The starting design was an antibody Fv that lay across a helical, largely acidic face of Mediator of RNA polymerase II transcription subunit 21, from Hypocreomycetidae. All structures and binding effects described here were computed, and none was measured.

Target sequence: MSFEGLQERLTALQETTSQLQELIDRLHNLTFQPGSVPLGGPDDDNVGTELSAEISQILREEEDELELLQEEVEDIRSGRPGSETEHTKTRLKDGLERLQQELKSLQGFAQLAAQL

Starting design: VH: QVQLVQSGSEVKKPGASVKVSCKASGYTFTLYATSWVRQAPGQGLEWMGWIKPRTGKTKYGNNLQGRVTVTTDTSTATAYMEVRSLTSDDTAVYYCARGGIFFPGGDTLVWGQGTLVTVSS VL: DVVMTQSPLSLPVTLGQPASISCRSSQSLVLRKRHTYLNWFQQRPGQSPRRLIYKGSERASGVPDRFSGSGSGTTFTLKISRVEAEDVGIYYCMQSLTTPLTFGQGTKVEIK

This is the structural model for those sequences.
Amino acid sequence: MSFEGLQERLTALQETTSQLQELIDRLHNLTFQPGSVPLGGPDDDNVGTELSAEISQILREEEDELELLQEEVEDIRSGRPGSETEHTKTRLKDGLERLQQELKSLQGFAQLAAQL
Amino acid sequence: QVQLVQSGSEVKKPGASVKVSCKASGYTFTLYATSWVRQAPGQGLEWMGWIKPRTGKTKYGNNLQGRVTVTTDTSTATAYMEVRSLTSDDTAVYYCARGGIFFPGGDTLVWGQGTLVTVSS
Amino acid sequence: DVVMTQSPLSLPVTLGQPASISCRSSQSLVLRKRHTYLNWFQQRPGQSPRRLIYKGSERASGVPDRFSGSGSGTTFTLKISRVEAEDVGIYYCMQSLTTPLTFGQGTKVEIK
Repeated sequence: MSFEGLQERLTALQETTSQLQELIDRLHNLTFQPGSVPLGGPDDDNVGTELSAEISQILREEEDELELLQEEVEDIRSGRPGSETEHTKTRLKDGLERLQQELKSLQGFAQLAAQL
Repeated sequence: QVQLVQSGSEVKKPGASVKVSCKASGYTFTLYATSWVRQAPGQGLEWMGWIKPRTGKTKYGNNLQGRVTVTTDTSTATAYMEVRSLTSDDTAVYYCARGGIFFPGGDTLVWGQGTLVTVSS
Repeated sequence: DVVMTQSPLSLPVTLGQPASISCRSSQSLVLRKRHTYLNWFQQRPGQSPRRLIYKGSERASGVPDRFSGSGSGTTFTLKISRVEAEDVGIYYCMQSLTTPLTFGQGTKVEIK
């Protein structure tokens, strides 16, 4: 995969991770905020369950995508030390590592929100 | 539950335009691409394009020659697809579908009921 | 564009017997190590398509276990272990590796 293709996929992963944080915050508010206005009817009883299931699905897909990109970056032939190729590979690796830590944090928040 | 409800069938003359709506519910509309696929009578499926609702980013199929525009209204969770300069070859059932989160690797495709567009003189 | 080729295009089957549909892609649908971008859909007469298989072999929710997908690289197979009357329809493979998303021509399954 080209550096351009890898960067595009990394950007999409970052965007999805930001939206996932918003979903987890919403799940937390449904579970723990006194005075939240419950939605009427049988469908409203399922809102928290459906949101939790969606978050779990997104987390699995993010984890799969992240693993794929980490493998693609690792298989890029190393350039000479100090080369543009080596600098670009290092930047992509660092971006993916930061995103991996963010995703682990979100997985923890999602587990806590679903349990409580 | 994930649901996509499309606008009703349409009859158009050659040279006109058609705009089909697709109302999404049961999922976070901004997280998933929405794809459009058409099926001419007795024929197979042809992917027309997709849109990412949060960013408005689009991609289109090669055979549509710039005649197709897809858009979204995130406040109503509704996607739209417009085909301009219609010919009889555009007679088809048009489907919207929820695509994947990471394009092109989507794995949860849910289809609307389809909208028949008939183009005749 | 990735060309998807199905065979057979017409498949008369006997109730209770197995059926097999083949799909071939013009390029590998396995990205790197384990990710397979091949999907199977069923379209019953007069209905929207419904996903049967994703990621080459994963059954979608609500799909009976008589449906299975297999294959790798450029060659994929959908199998129905015991055909039932409700399995009549057209079956499509689709690649989701790259745009444009492309479908096979379809395989019409009918009871003989």

Residues are numbered sequentially along each chain, and those of the antibody are marked heavy or light. In CDR-H1, heavy T28 and T30 hydrogen-bonded to target E54 and Q19, while heavy L31 rested on target T16, Q19 and L23. CDR-H3 set heavy I101 and F102 against two helical stretches. Light R32, R34 and K55 formed salt bridges along an acidic strip from target D64 to D75. Each candidate was made from, and compared with, the best design so far, called the template.

The first candidate, light H35M, was predicted to be neutral. This CDR-L1 histidine had lain against target D64 and L68, and methionine retained only L68. The contact with D64 apparently mattered little, and the template was kept.

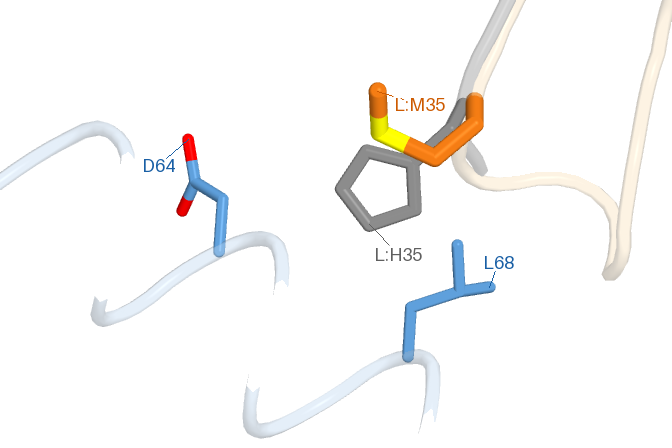
Light H35M beside target D64 and L68, with the old side chain in gray, the new one in orange and target residues in blue. Each close-up shows one of several predicted models, with close polar atoms joined by dashes; the description keeps to bonds found in a majority of the models.

Heavy F102W was predicted to bind worse and was dropped. Phenylalanine had bridged target A12, L13 and T16 on one side and E61, E62 and E65 on the other. Tryptophan held only A12, L13 and E65, a loss that new CDR-L1 contacts did not offset. The larger ring probably fitted less well between the helices.

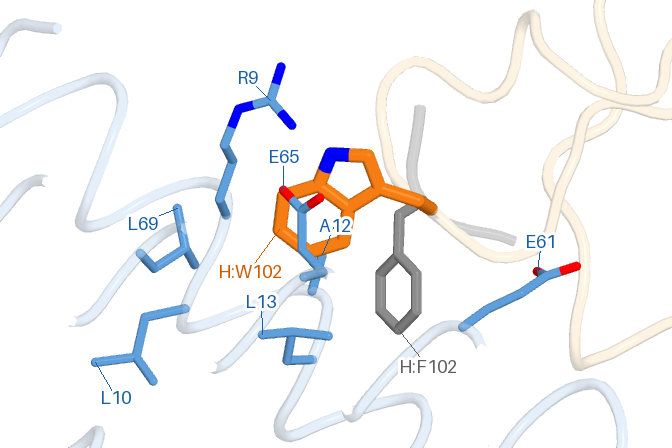
Heavy F102W among target R9, L10, A12, L13, E61, E65 and L69.

With light R34D, predicted binding was greatly reduced. The CDR-L1 arginine had formed salt bridges with target E67 and E71, whereas the aspartate variant could not be placed reliably on the target. Repulsion between carboxylates was a plausible contributor, and the substitution was rejected.

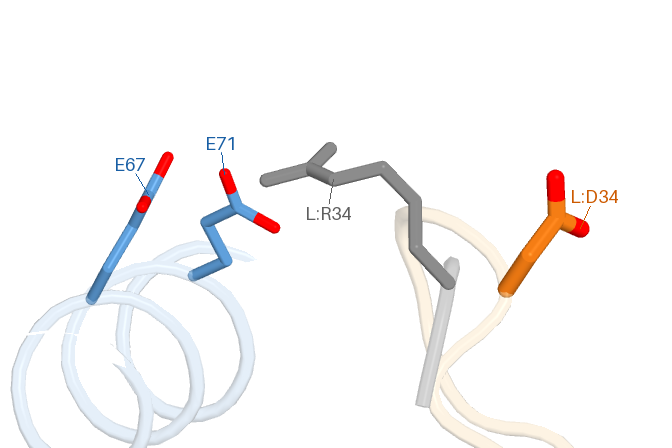
Light R34D with target E67 and E71.

Light R34N was predicted to be strongly deleterious and was discarded. Again, no dependable binding geometry emerged. Because asparagine is uncharged, repulsion could not account for both results; perhaps neither side chain could replace arginine's interactions with target E67 and E71.

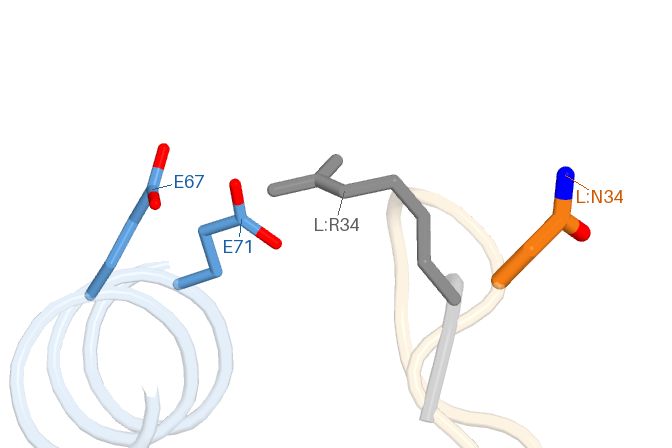
Light R34N with target E67 and E71.

Heavy G100S was predicted to be beneficial and became the template. The CDR-H3 glycine had made no consistent contact, and serine only grazed target E61. Nearby, heavy Y32 gained contact with target I58, while heavy I101 lost I58 and heavy F102 lost target A12. Since serine restricts the backbone more than glycine does, the benefit may have come from reshaping the loop.

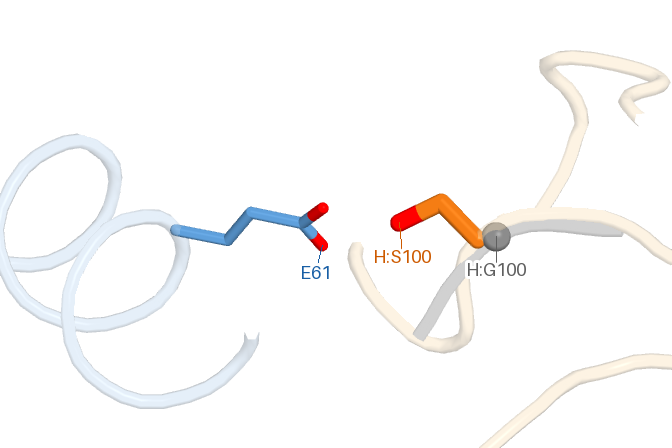
Heavy G100S near target E61.

Heavy Y32W improved predicted binding and was carried forward. The CDR-H1 tyrosine had hydrogen-bonded to target E54 and leaned on I58. Tryptophan preserved that bond while spreading over target E54, Q57, I58 and E61. Heavy R98 and S100 gained hydrogen bonds to target Q57 and E61, respectively, although some contacts with target R9, Q19 and E22 lapsed. The indole probably suited this patch because it offers a broad face and still donates a hydrogen bond.

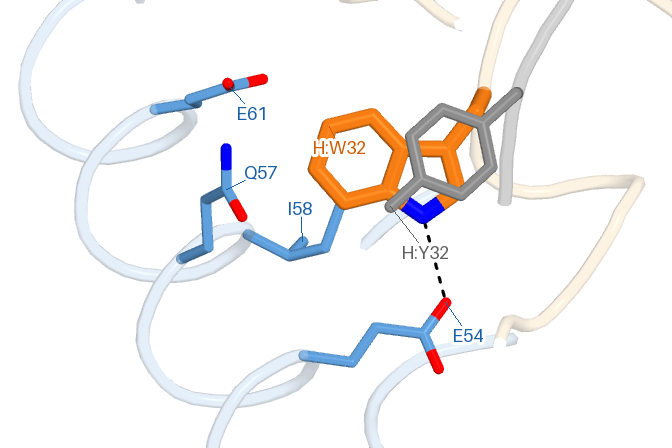
Heavy Y32W with target E54, Q57, I58 and E61.

The next candidate combined heavy R54I, light R34K and light K55R, and predicted binding was essentially unchanged. In CDR-H2, heavy I54 lay against target E15 and Q19 but lacked arginine's hydrogen bond to Q19. Light K34 kept the salt bridge to target E67, lost the one to E71 and touched L68. In CDR-L2, light R55 paired with target D64 as lysine had. Individual effects could not be separated, and none of these substitutions was retained.

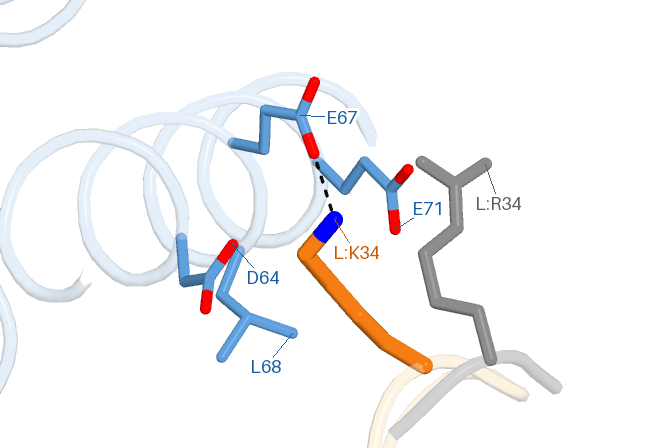
Light R34K with target D64, E67, L68 and E71.

For light R34T, the predicted effect was neutral, so the template stood. Threonine replaced the salt bridges to target E67 and E71 with a hydrogen bond to E71. Positive charge was therefore dispensable here, at least in this template. The contrast with asparagine might reflect threonine's geometry or the heavy-chain substitutions adopted in between.

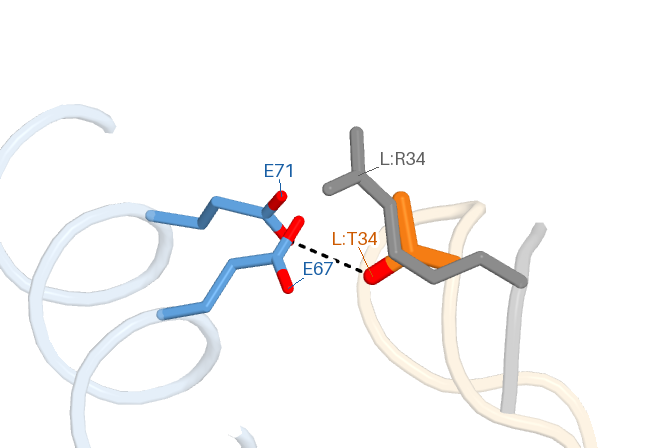
Light R34T with target E67 and E71.

Light R32I was predicted to be deleterious and was set aside. Isoleucine preserved this CDR-L1 position's packing against target E71 and E72 but could not form arginine's salt bridge to D75. Light R34 also lost its salt bridges, and light L31 left target L68. A branched hydrophobic side chain amid carboxylates may have unsettled the surrounding loop.

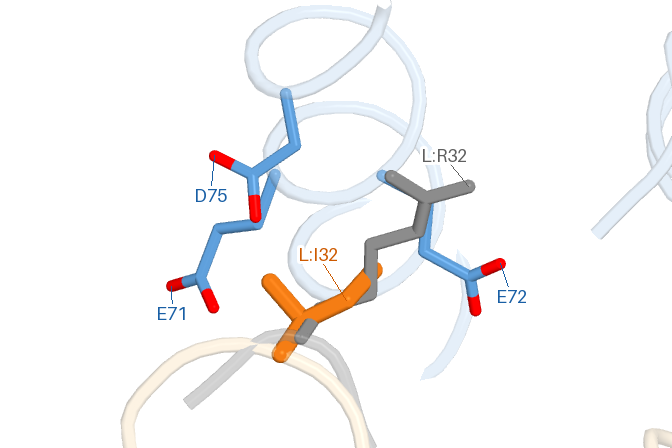
Light R32I with target E71, E72 and D75, the old binder superimposed on the new pose.

Light L31R left predicted binding about the same and was not adopted. Arginine maintained leucine's contact with target L68 and added a salt bridge to E72, but it also approached the positively charged target R9. Attraction and repulsion may have roughly cancelled.

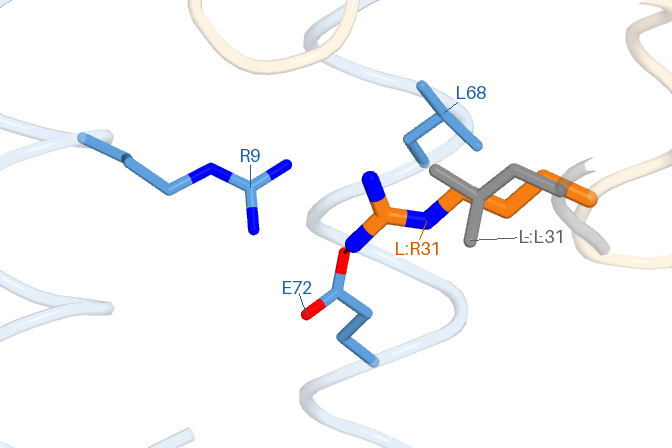
Light L31R with target R9, L68 and E72.

Heavy P104I reduced predicted binding. The CDR-H3 proline had no persistent target contact, and isoleucine merely brushed target E65. Heavy R54 and K57 gained salt bridges, but heavy W32 lost target E61 and heavy R98 lost its hydrogen bond to target Q57. Proline, which was kept, probably helped hold the loop's shape.

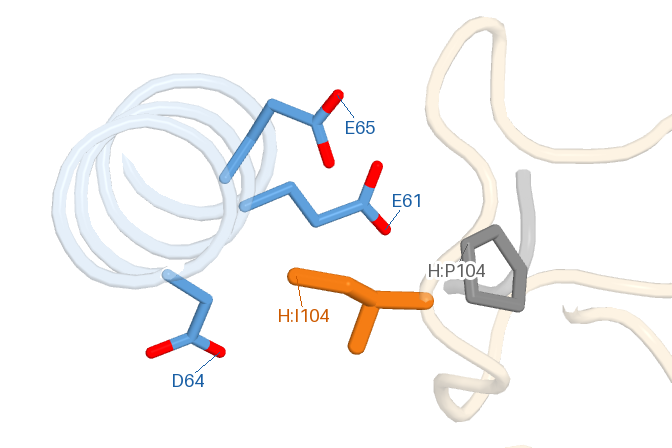
Heavy P104I near target E61, D64 and E65.

A candidate carrying light L31R, R32G and Y37F, all in CDR-L1, was predicted to bind better and became the template. Light R31 again touched target L68 and paired with E72, close to R9. Light G32 gave up the salt bridge to target D75, while light F37, like tyrosine, scarcely reached target L68. The backbone of light K33 gained a hydrogen bond to target E71, and heavy F103 settled against target D64 and E65. Meanwhile, light R34 lost its bridge to target E71, and heavy W32 lost target E61. Glycine may have let the loop reposition, but no single substitution could be credited; light L31R alone had been predicted to be neutral.

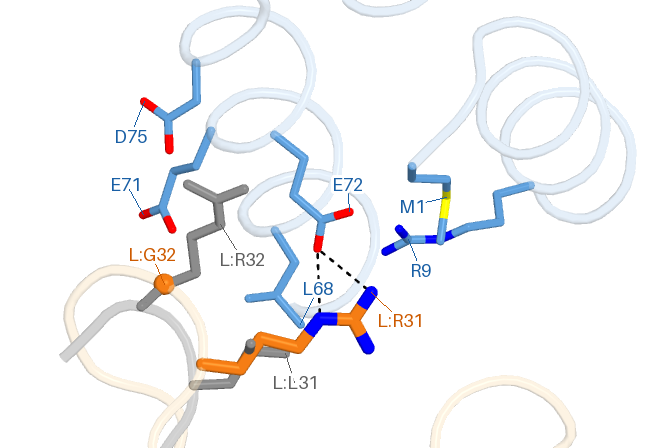
Light R32G and L31R with target M1, R9, L68, E71, E72 and D75.

Heavy T108E was predicted to be neutral and was not kept. The CDR-H3 threonine had hydrogen-bonded to target E61, whereas glutamate only skimmed target Q57. Neither losing the bond nor adding negative charge had an evident cost, suggesting a tolerant position.

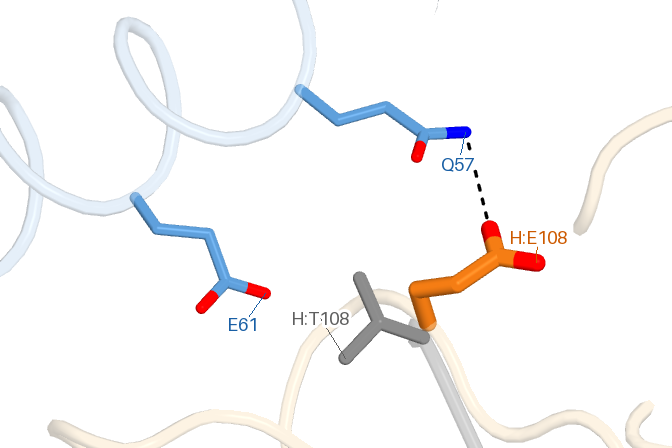
Heavy T108E near target Q57 and E61.

With heavy L31W, the antibody was predicted to bind worse, so leucine stayed. It had nestled against target Q19, L23 and I58. Tryptophan exchanged Q19 for target L20, and heavy F102 lost target A12. The extra bulk may have disturbed the seating of the heavy-chain loops.

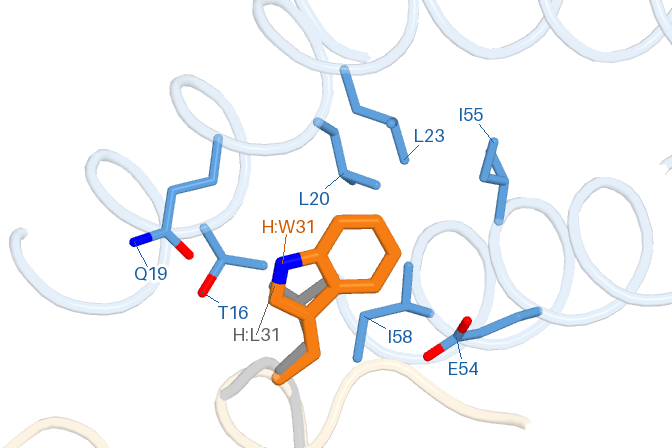
Heavy L31W among target T16, Q19, L20, L23, E54, I55 and I58.

Predicted binding was unchanged by light L97V, which was not carried forward. Neither side chain at this CDR-L3 position engaged the target consistently, so shortening it probably mattered little, although heavy T108 gained packing against target E61.

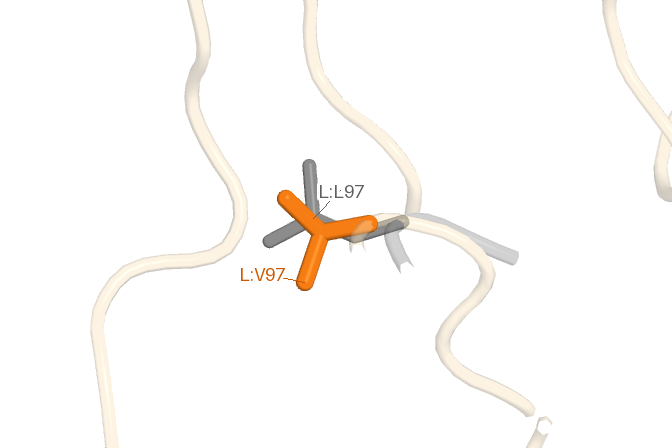
Light L97V, with no target residue close enough to be drawn.

Heavy T108H was predicted to be neutral, leaving the template in place. Histidine replaced the hydrogen bond to target E61 with a glancing contact. Heavy F103 traded target D64 and E65 for R9, and heavy F102 lost target A12. As with glutamate, threonine's hydrogen bond appeared expendable.

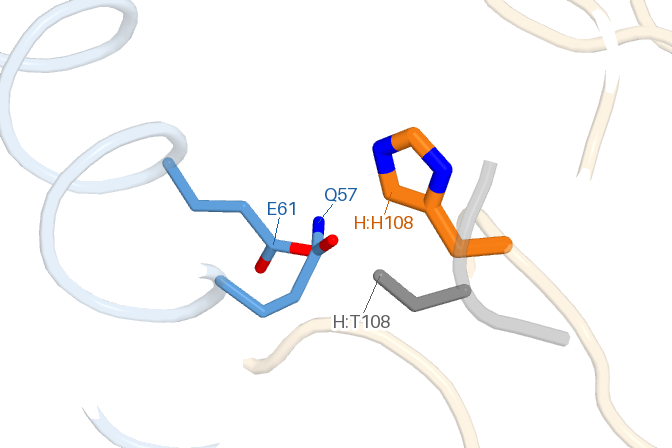
Heavy T108H near target Q57 and E61.

The best design thus carried heavy Y32W and G100S together with light L31R, R32G and Y37F. It was predicted to bind far better than the starting design, with a confidently modelled interface.

Final design: VH: QVQLVQSGSEVKKPGASVKVSCKASGYTFTLWATSWVRQAPGQGLEWMGWIKPRTGKTKYGNNLQGRVTVTTDTSTATAYMEVRSLTSDDTAVYYCARGSIFFPGGDTLVWGQGTLVTVSS VL: DVVMTQSPLSLPVTLGQPASISCRSSQSLVRGKRHTFLNWFQQRPGQSPRRLIYKGSERASGVPDRFSGSGSGTTFTLKISRVEAEDVGIYYCMQSLTTPLTFGQGTKVEIK

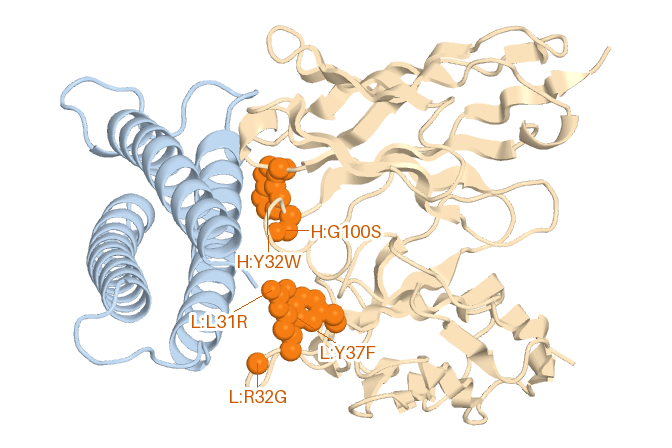
The final complex, with the target in pale blue, the binder in pale orange and the side chains that differ from the start as orange spheres.

On the heavy chain, the predictions favored side chains sized to the helical surface: L31 against target Q19, L23 and I58, F102 between the target segments around L13 and E62, and the broad, hydrogen-bonding W32 over target E54, Q57 and I58. They also favored a small polar S100 beside target E61 and proline at heavy 104, both perhaps for loop shape. Heavy T28 and T30 supplied hydrogen bonds to target E54 and Q19, though neither was varied.

On the light chain, the favored arrangement faced the acidic strip with basic residues, pairing R31, R34 and K55 with target E72, E67 and D64, respectively. It included light G32 and F37, which were tested only together with light R31. An extra salt bridge did not guarantee better predicted binding, and light 34 tolerated threonine. The substitutions to avoid, by these predictions, were tryptophan at heavy 31 or 102, isoleucine at heavy 104 or light 32, and above all aspartate or asparagine at light 34.